Point mutations in a minibinder against a Branchiibius DUF402 domain-containing protein

The target is a DUF402 domain-containing protein from Branchiibius.

Target sequence: MSVNPADFVVGTPVHLNFRKWDDREHWQSDGVLLGEDEYGVWLGFRAGCRHYRPGHSFTASPDHVIAIPRNEGWVGRLYDTPTDDGVRIYVDLSSTTTWTASDNGLVATLIDLDLDVIENGDGYCFIDDEDEFIEHQSLFGYPPEVIARVRADADALLEEVHAHRPPFDDDTTQNWLGTLRSL

Starting binder sequence: MLLIFDLYRKGKFVRRVYVYIPEDEETEYADIYYVDNDGREEKKRIPKDNKHQLIYFLKKLAR

All structures and outcomes below are computed predictions of the binding interface, not measurements.

Design 1. Y56W and K59E alter the binder's first helix, where Y56 rests against target residues D85, V87, I118 and F126, and K59 against D85. Together they likely make a far poorer binder than the starting design. The variant has no reliable modelled position on the target. Tryptophan may crowd the tyrosine's site and glutamate may repel D85, but the two effects cannot be separated.

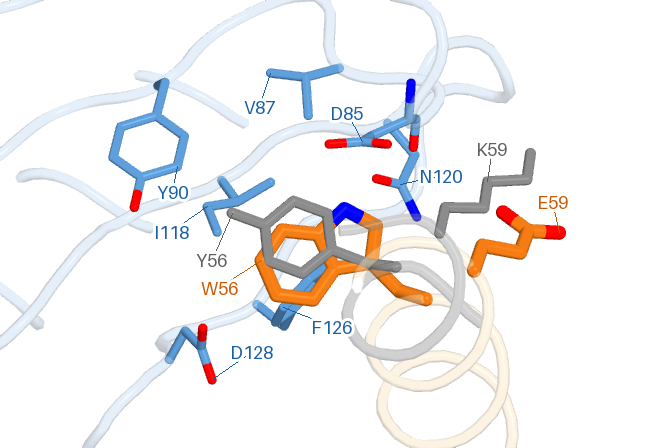
Y56W and K59E near target D85, V87, I118 and F126, with old side chains in gray, new ones in orange and target residues in blue. Throughout, dashed lines are the polar contacts of just the one model drawn; the discussion ignores those that don't recur across predictions.

Design 2. R45A and K60A shorten two basic binder residues. R45, in the fourth strand, lies against target D131 and hydrogen-bonds to it through the backbone, while K60, in the first helix, only grazes target D85 and D128. The prediction, in short, is much worse binding. No dependable arrangement of the complex emerges. Losing side-chain contact and positive charge beside an acidic surface could explain this, though neither mutation can be singled out.

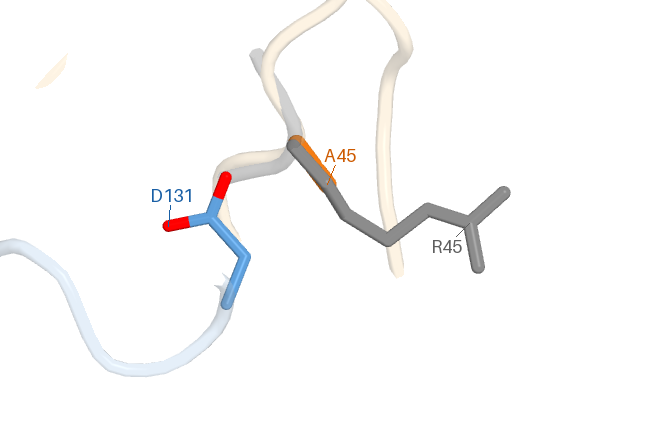
R45A beside target D131, with the variant superimposed on the earlier design.

Design 3. Q53H replaces a glutamine in the binder's first helix that contacts target F126 and hydrogen-bonds to D128. The mutation is expected to leave binding about unchanged, and it is not kept. Histidine preserves both interactions and also lies against D128. Elsewhere, binder H52 gains a hydrogen bond to target N120 while binder K44 stops packing against target D131, so gains and losses may cancel.

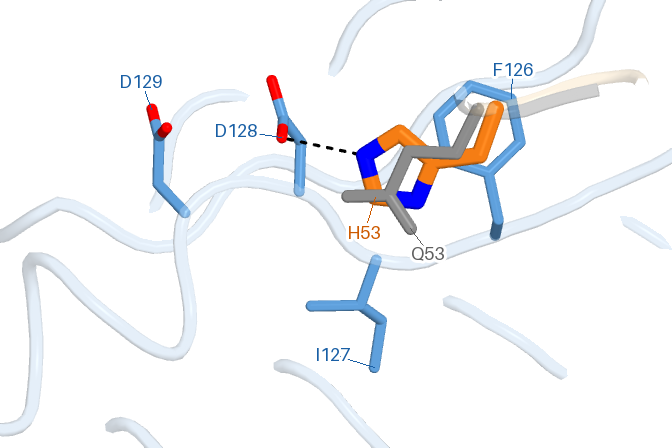
Q53H with target F126, I127, D128 and D129.

Design 4. Q53R and K59R put arginines in place of the binder residues that meet target F126 and D128 (Q53) and D85 (K59). The resulting interface is plausibly far less stable. The binder can no longer be placed with confidence. Both sites face aspartates, so charge complementarity alone appears insufficient, and at least one arginine may fit poorly.

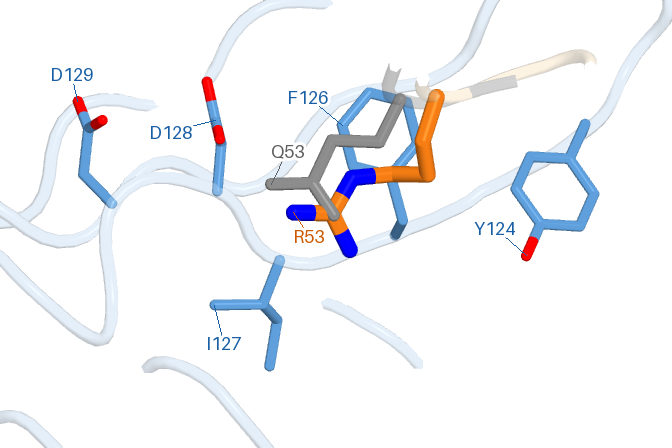
Q53R near target Y124, F126 and D128.

Design 5. K59Y changes only the binder lysine that lies against target D85. Versus the best design so far, still the starting one, this variant is probably the weaker binder. Tyrosine maintains the contact with D85 but has no positive charge, which suggests that this acidic loop needs more from its partner than a surface to rest on.

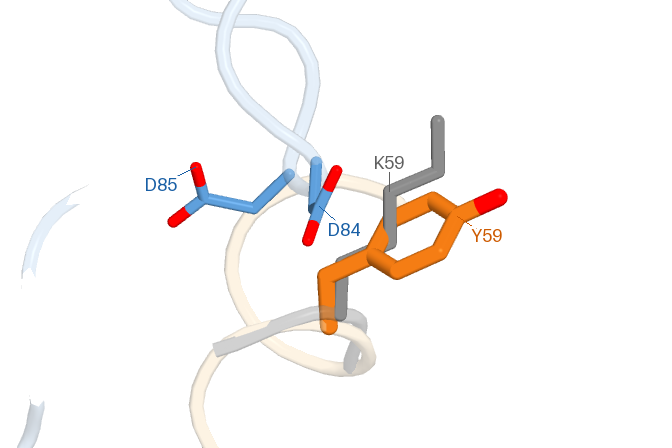
K59Y beside target D84 and D85.

Design 6. Y29V changes a residue in the binder's third strand with no lasting target contact, and R45W replaces the arginine against target D131. The pair is probably tighter than the best design so far, and both mutations are carried forward. W45 retains the backbone hydrogen bond to D131 and spreads across target E130, D131 and I134, although binder K44 loses its packing on D131. V29 remains out of contact. The broad indole ring reaching hydrophobic I134 is a plausible cause, but this design does not isolate it.

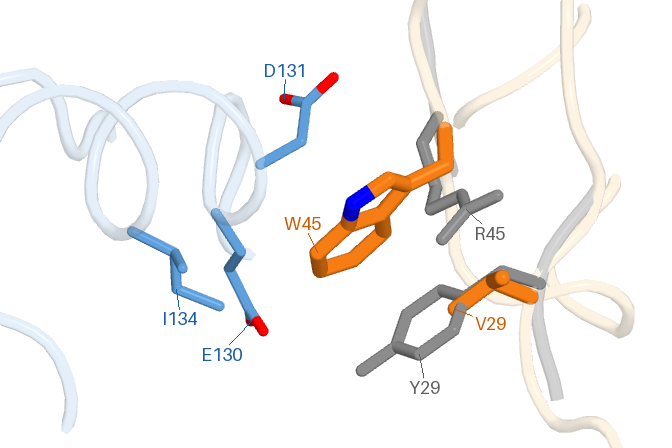
R45W and Y29V, shown with target E130, D131 and I134.

Design 7. K59E reverses the charge of the binder residue resting on target D85, this time with no accompanying mutation. It likely gives a poorer binder than the best design so far. The glutamate only skims target D84, D85 and G86. Repulsion from the two aspartates is a reasonable inference, and it agrees with the tyrosine result in suggesting that positive charge matters here.

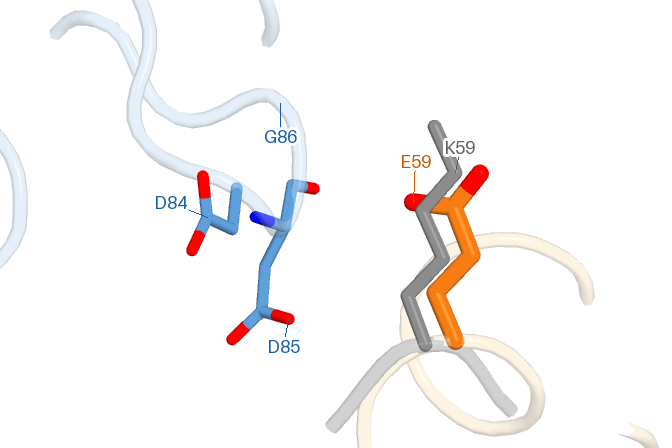
K59E beside target D84, D85 and G86.

Design 8. K44R replaces a lysine in the binder's fourth strand that forms salt bridges with target D129 and D131. The prediction is better binding, and this becomes the best design so far. Arginine keeps both bridges, adds one to target E132, and lies against D131 and E132. Binder Y56 also gains contact with target D128. The wide guanidinium group can engage several carboxylates at once, which probably suits this acidic cluster.

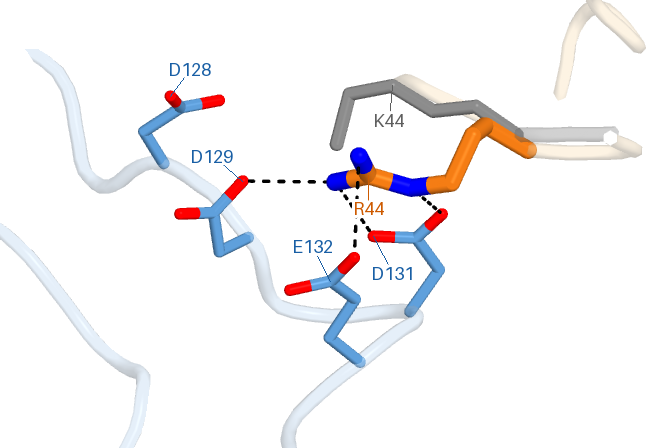
K44R among target D128, D129, D131 and E132.

Design 9. Q53R is now made alone. In the best design so far, binder Q53 contacts target F126 and hydrogen-bonds to D128 and the backbone of I127. The mutation is expected to weaken binding greatly. No trustworthy model of the complex results. Arginine may be too long for a site that accommodates glutamine and histidine, and it could account for the outcome of design 4 without K59R.

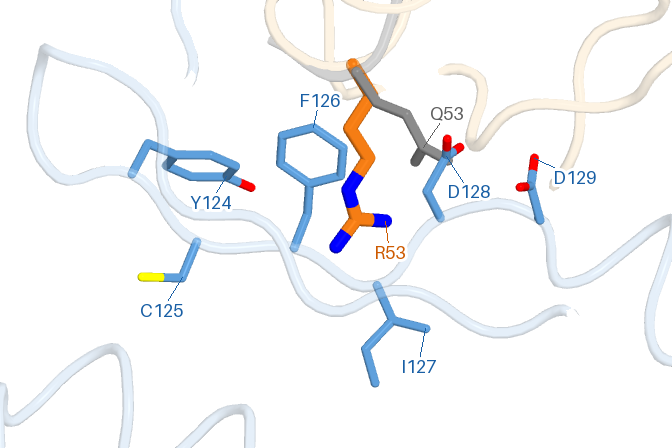
Q53R near target F126, I127 and D128, with the variant superimposed on the earlier design.

Design 10. N50D changes a binder loop residue lying against target Y124, and K59R changes the lysine against target D85. The interface is plausibly less stable afterward. D50 adds a hydrogen bond to Y124, and both new residues keep their predecessors' contacts. However, the hydrogen bonds from binder H52 to target N120 and from binder Q53 to target D128 disappear. These losses may outweigh the gain, though which mutation causes them is unresolved.

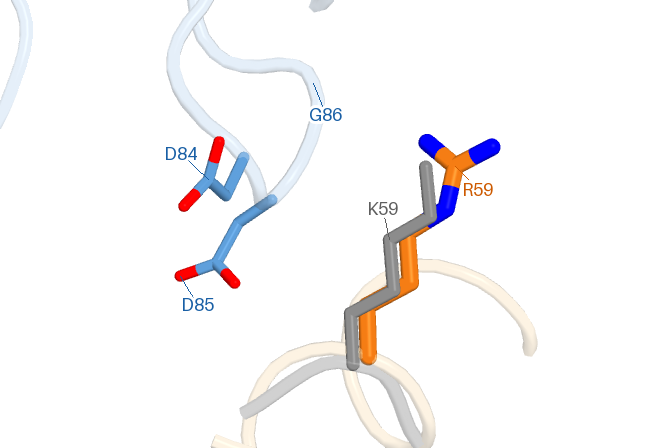
K59R beside target D84, D85 and G86.

Design 11. N37P alters a binder loop residue with no persistent target contact, and Q53E replaces the glutamine that meets target F126, I127 and D128. Versus the best design so far, the variant is probably the weaker binder. P37 stays clear of the target. E53 still touches F126, but loses both hydrogen bonds and brings a negative charge close to D128. This is the likelier explanation, although an effect of proline on the fold cannot be excluded.

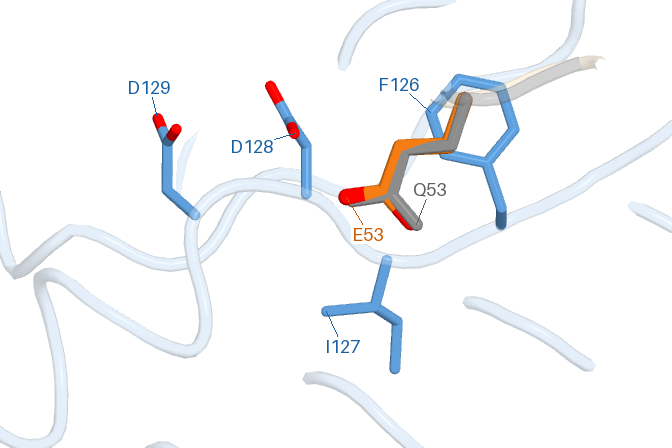
Q53E with target F126, I127, D128 and D129.

Design 12. H52T replaces a histidine in the binder's first helix that hydrogen-bonds to target N120 and rests against Y124. The variant is probably looser than the best design so far. Threonine touches N120, Y124 and F126 but makes no hydrogen bond. Touching more residues apparently does not compensate for losing that bond and the ring against Y124.

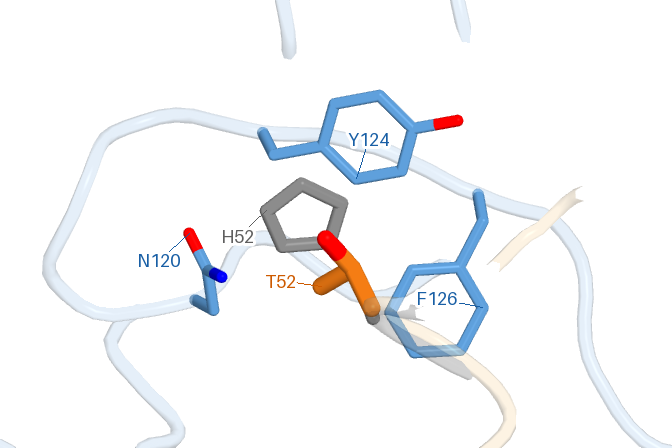
H52T with target N120, Y124 and F126.

Design 13. K60R changes a helical binder lysine that now forms salt bridges with target D128 and D129. The variant is likely on par with the best design so far, and lysine is retained. Arginine makes the same bridges and, unlike at position 44, finds no new partner. Either basic side chain seems adequate.

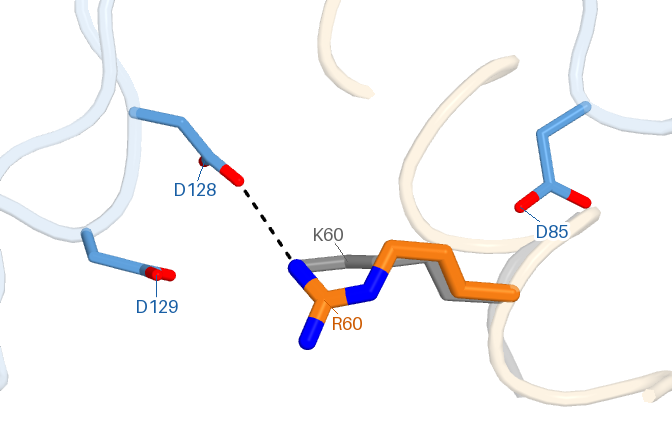
K60R with target D85, D128 and D129.

Design 14. W45R restores the binder's original arginine in place of the tryptophan covering target E130, D131 and I134, while V29 stays. In brief, binding is likely worse. Only the backbone hydrogen bond to D131 survives at this position, and binder H52 loses its bond to target N120. The reversal isolates position 45 and supports the inference that tryptophan contributes to the gain in design 6. Broad packing seems to matter more here than positive charge.

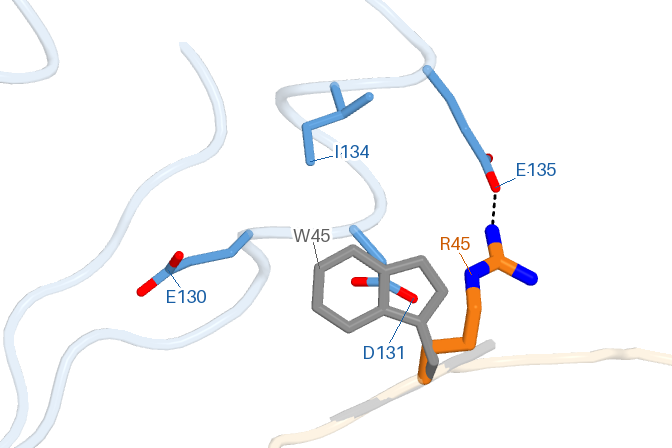
W45R with target E130, D131, I134 and E135.

Design 15. R44Y replaces the binder arginine bridging target D129, D131 and E132, and H52I replaces the histidine that meets target N120 and Y124. The pair is expected to weaken binding severely. The model yields no convincing placement of the binder. Tyrosine cannot form salt bridges and the isoleucine side chain cannot hydrogen-bond, so both may contribute, in unknown proportions.

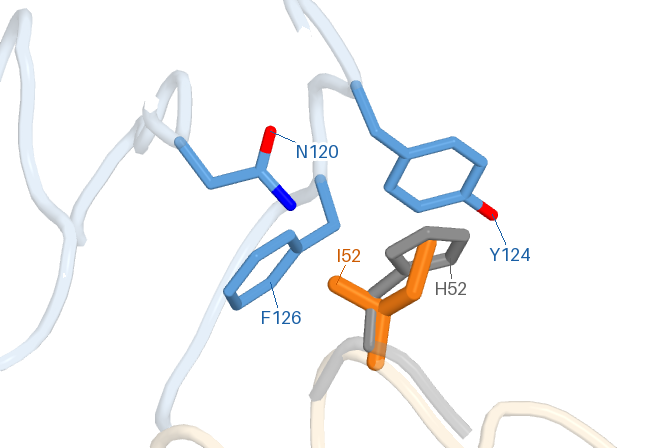
H52I near target N120, Y124 and F126, with the variant superimposed on the earlier design.

Design 16. D38R reverses the charge of a binder loop residue that makes no consistent contact with the target. The interface is plausibly as stable as before, and the mutation is not adopted. Arginine merely brushes target G55. The position is probably too peripheral for its charge to matter much.

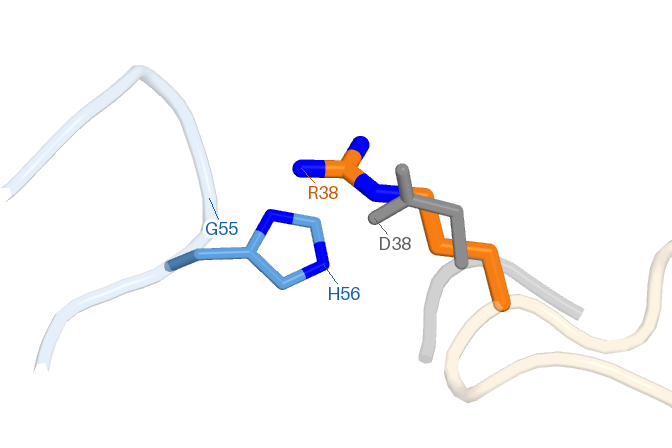
D38R near target G55 and H56.

Design 17. Q53H is repeated, now in a binder carrying V29, R44 and W45, where Q53 contacts target F126 and hydrogen-bonds to I127 and D128. Versus the best design so far, the variant is probably the stronger binder, and it is carried forward. Histidine gives up the bond to the I127 backbone, keeps the one to D128, and lies against both F126 and D128. A compact polar ring may suit this mixed aromatic and acidic site. Its contacts match those in design 3, however, and do not explain the different outcome.

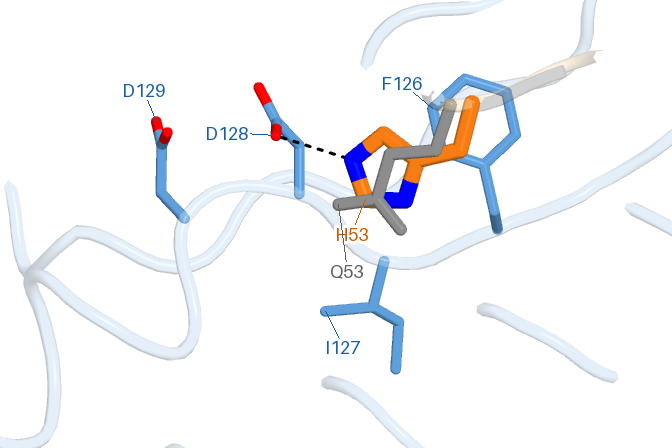
Q53H with target F126, I127, D128 and D129.

Design 18. W45D replaces the binder tryptophan on target E130, D131 and I134, and R63V replaces the terminal arginine that forms a salt bridge with target D85. The variant is probably much looser than the best design so far. Its position on the target is uncertain. Aspartate would trade a large ring for a negative charge beside acidic residues, and valine cannot bridge to D85, but their separate effects are unknown.

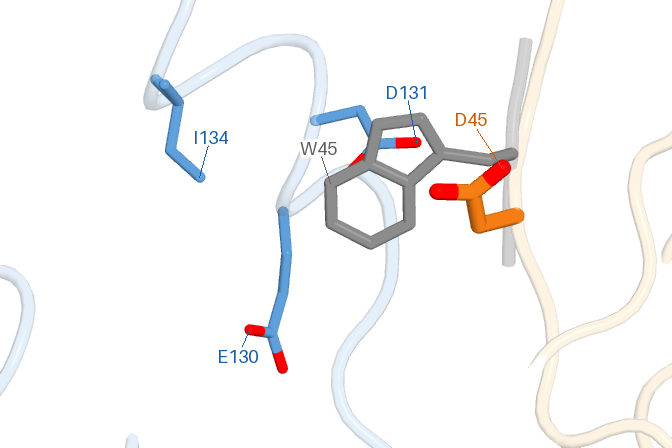
W45D with target E130, D131 and I134.

The best design overall is design 17, which carries Y29V, K44R, R45W and Q53H. Its interface is modelled with confidence, and it is predicted to bind far better than the starting design.

Final binder sequence: MLLIFDLYRKGKFVRRVYVYIPEDEETEVADIYYVDNDGREEKRWIPKDNKHHLIYFLKKLAR

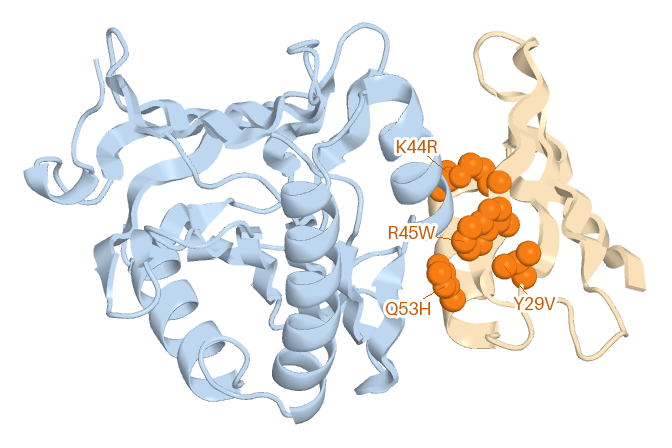
The final complex, with the target in pale blue, the binder in pale orange and the side chains that differ from the start as orange spheres.

For this target, the predictions favor a binder that pairs basic side chains with the acidic loops and rings with the nearby hydrophobic surface. On the binder's fourth strand, they favor arginine at 44 for target D129, D131 and E132, and tryptophan at 45 to cover E130, D131 and I134. On its first helix, they favor histidines that both pack and hydrogen-bond, at 52 for target N120 and Y124 and at 53 for F126 and D128. Lysine suits position 59 beside target D85, and lysine or arginine suits position 60 beside D128 and D129.

Binder N50 on target Y124, Y56 across the patch formed by V87, I118 and F126, and R63 bridging D85 complete the interface. These are mutated only in pairs, so their individual requirements are less certain. The predictions disfavor negative charge at 53 and 59, tyrosine at 59, threonine at 52, and arginine at 45 or especially 53. Positive charge appears to help only where the side chain also fits.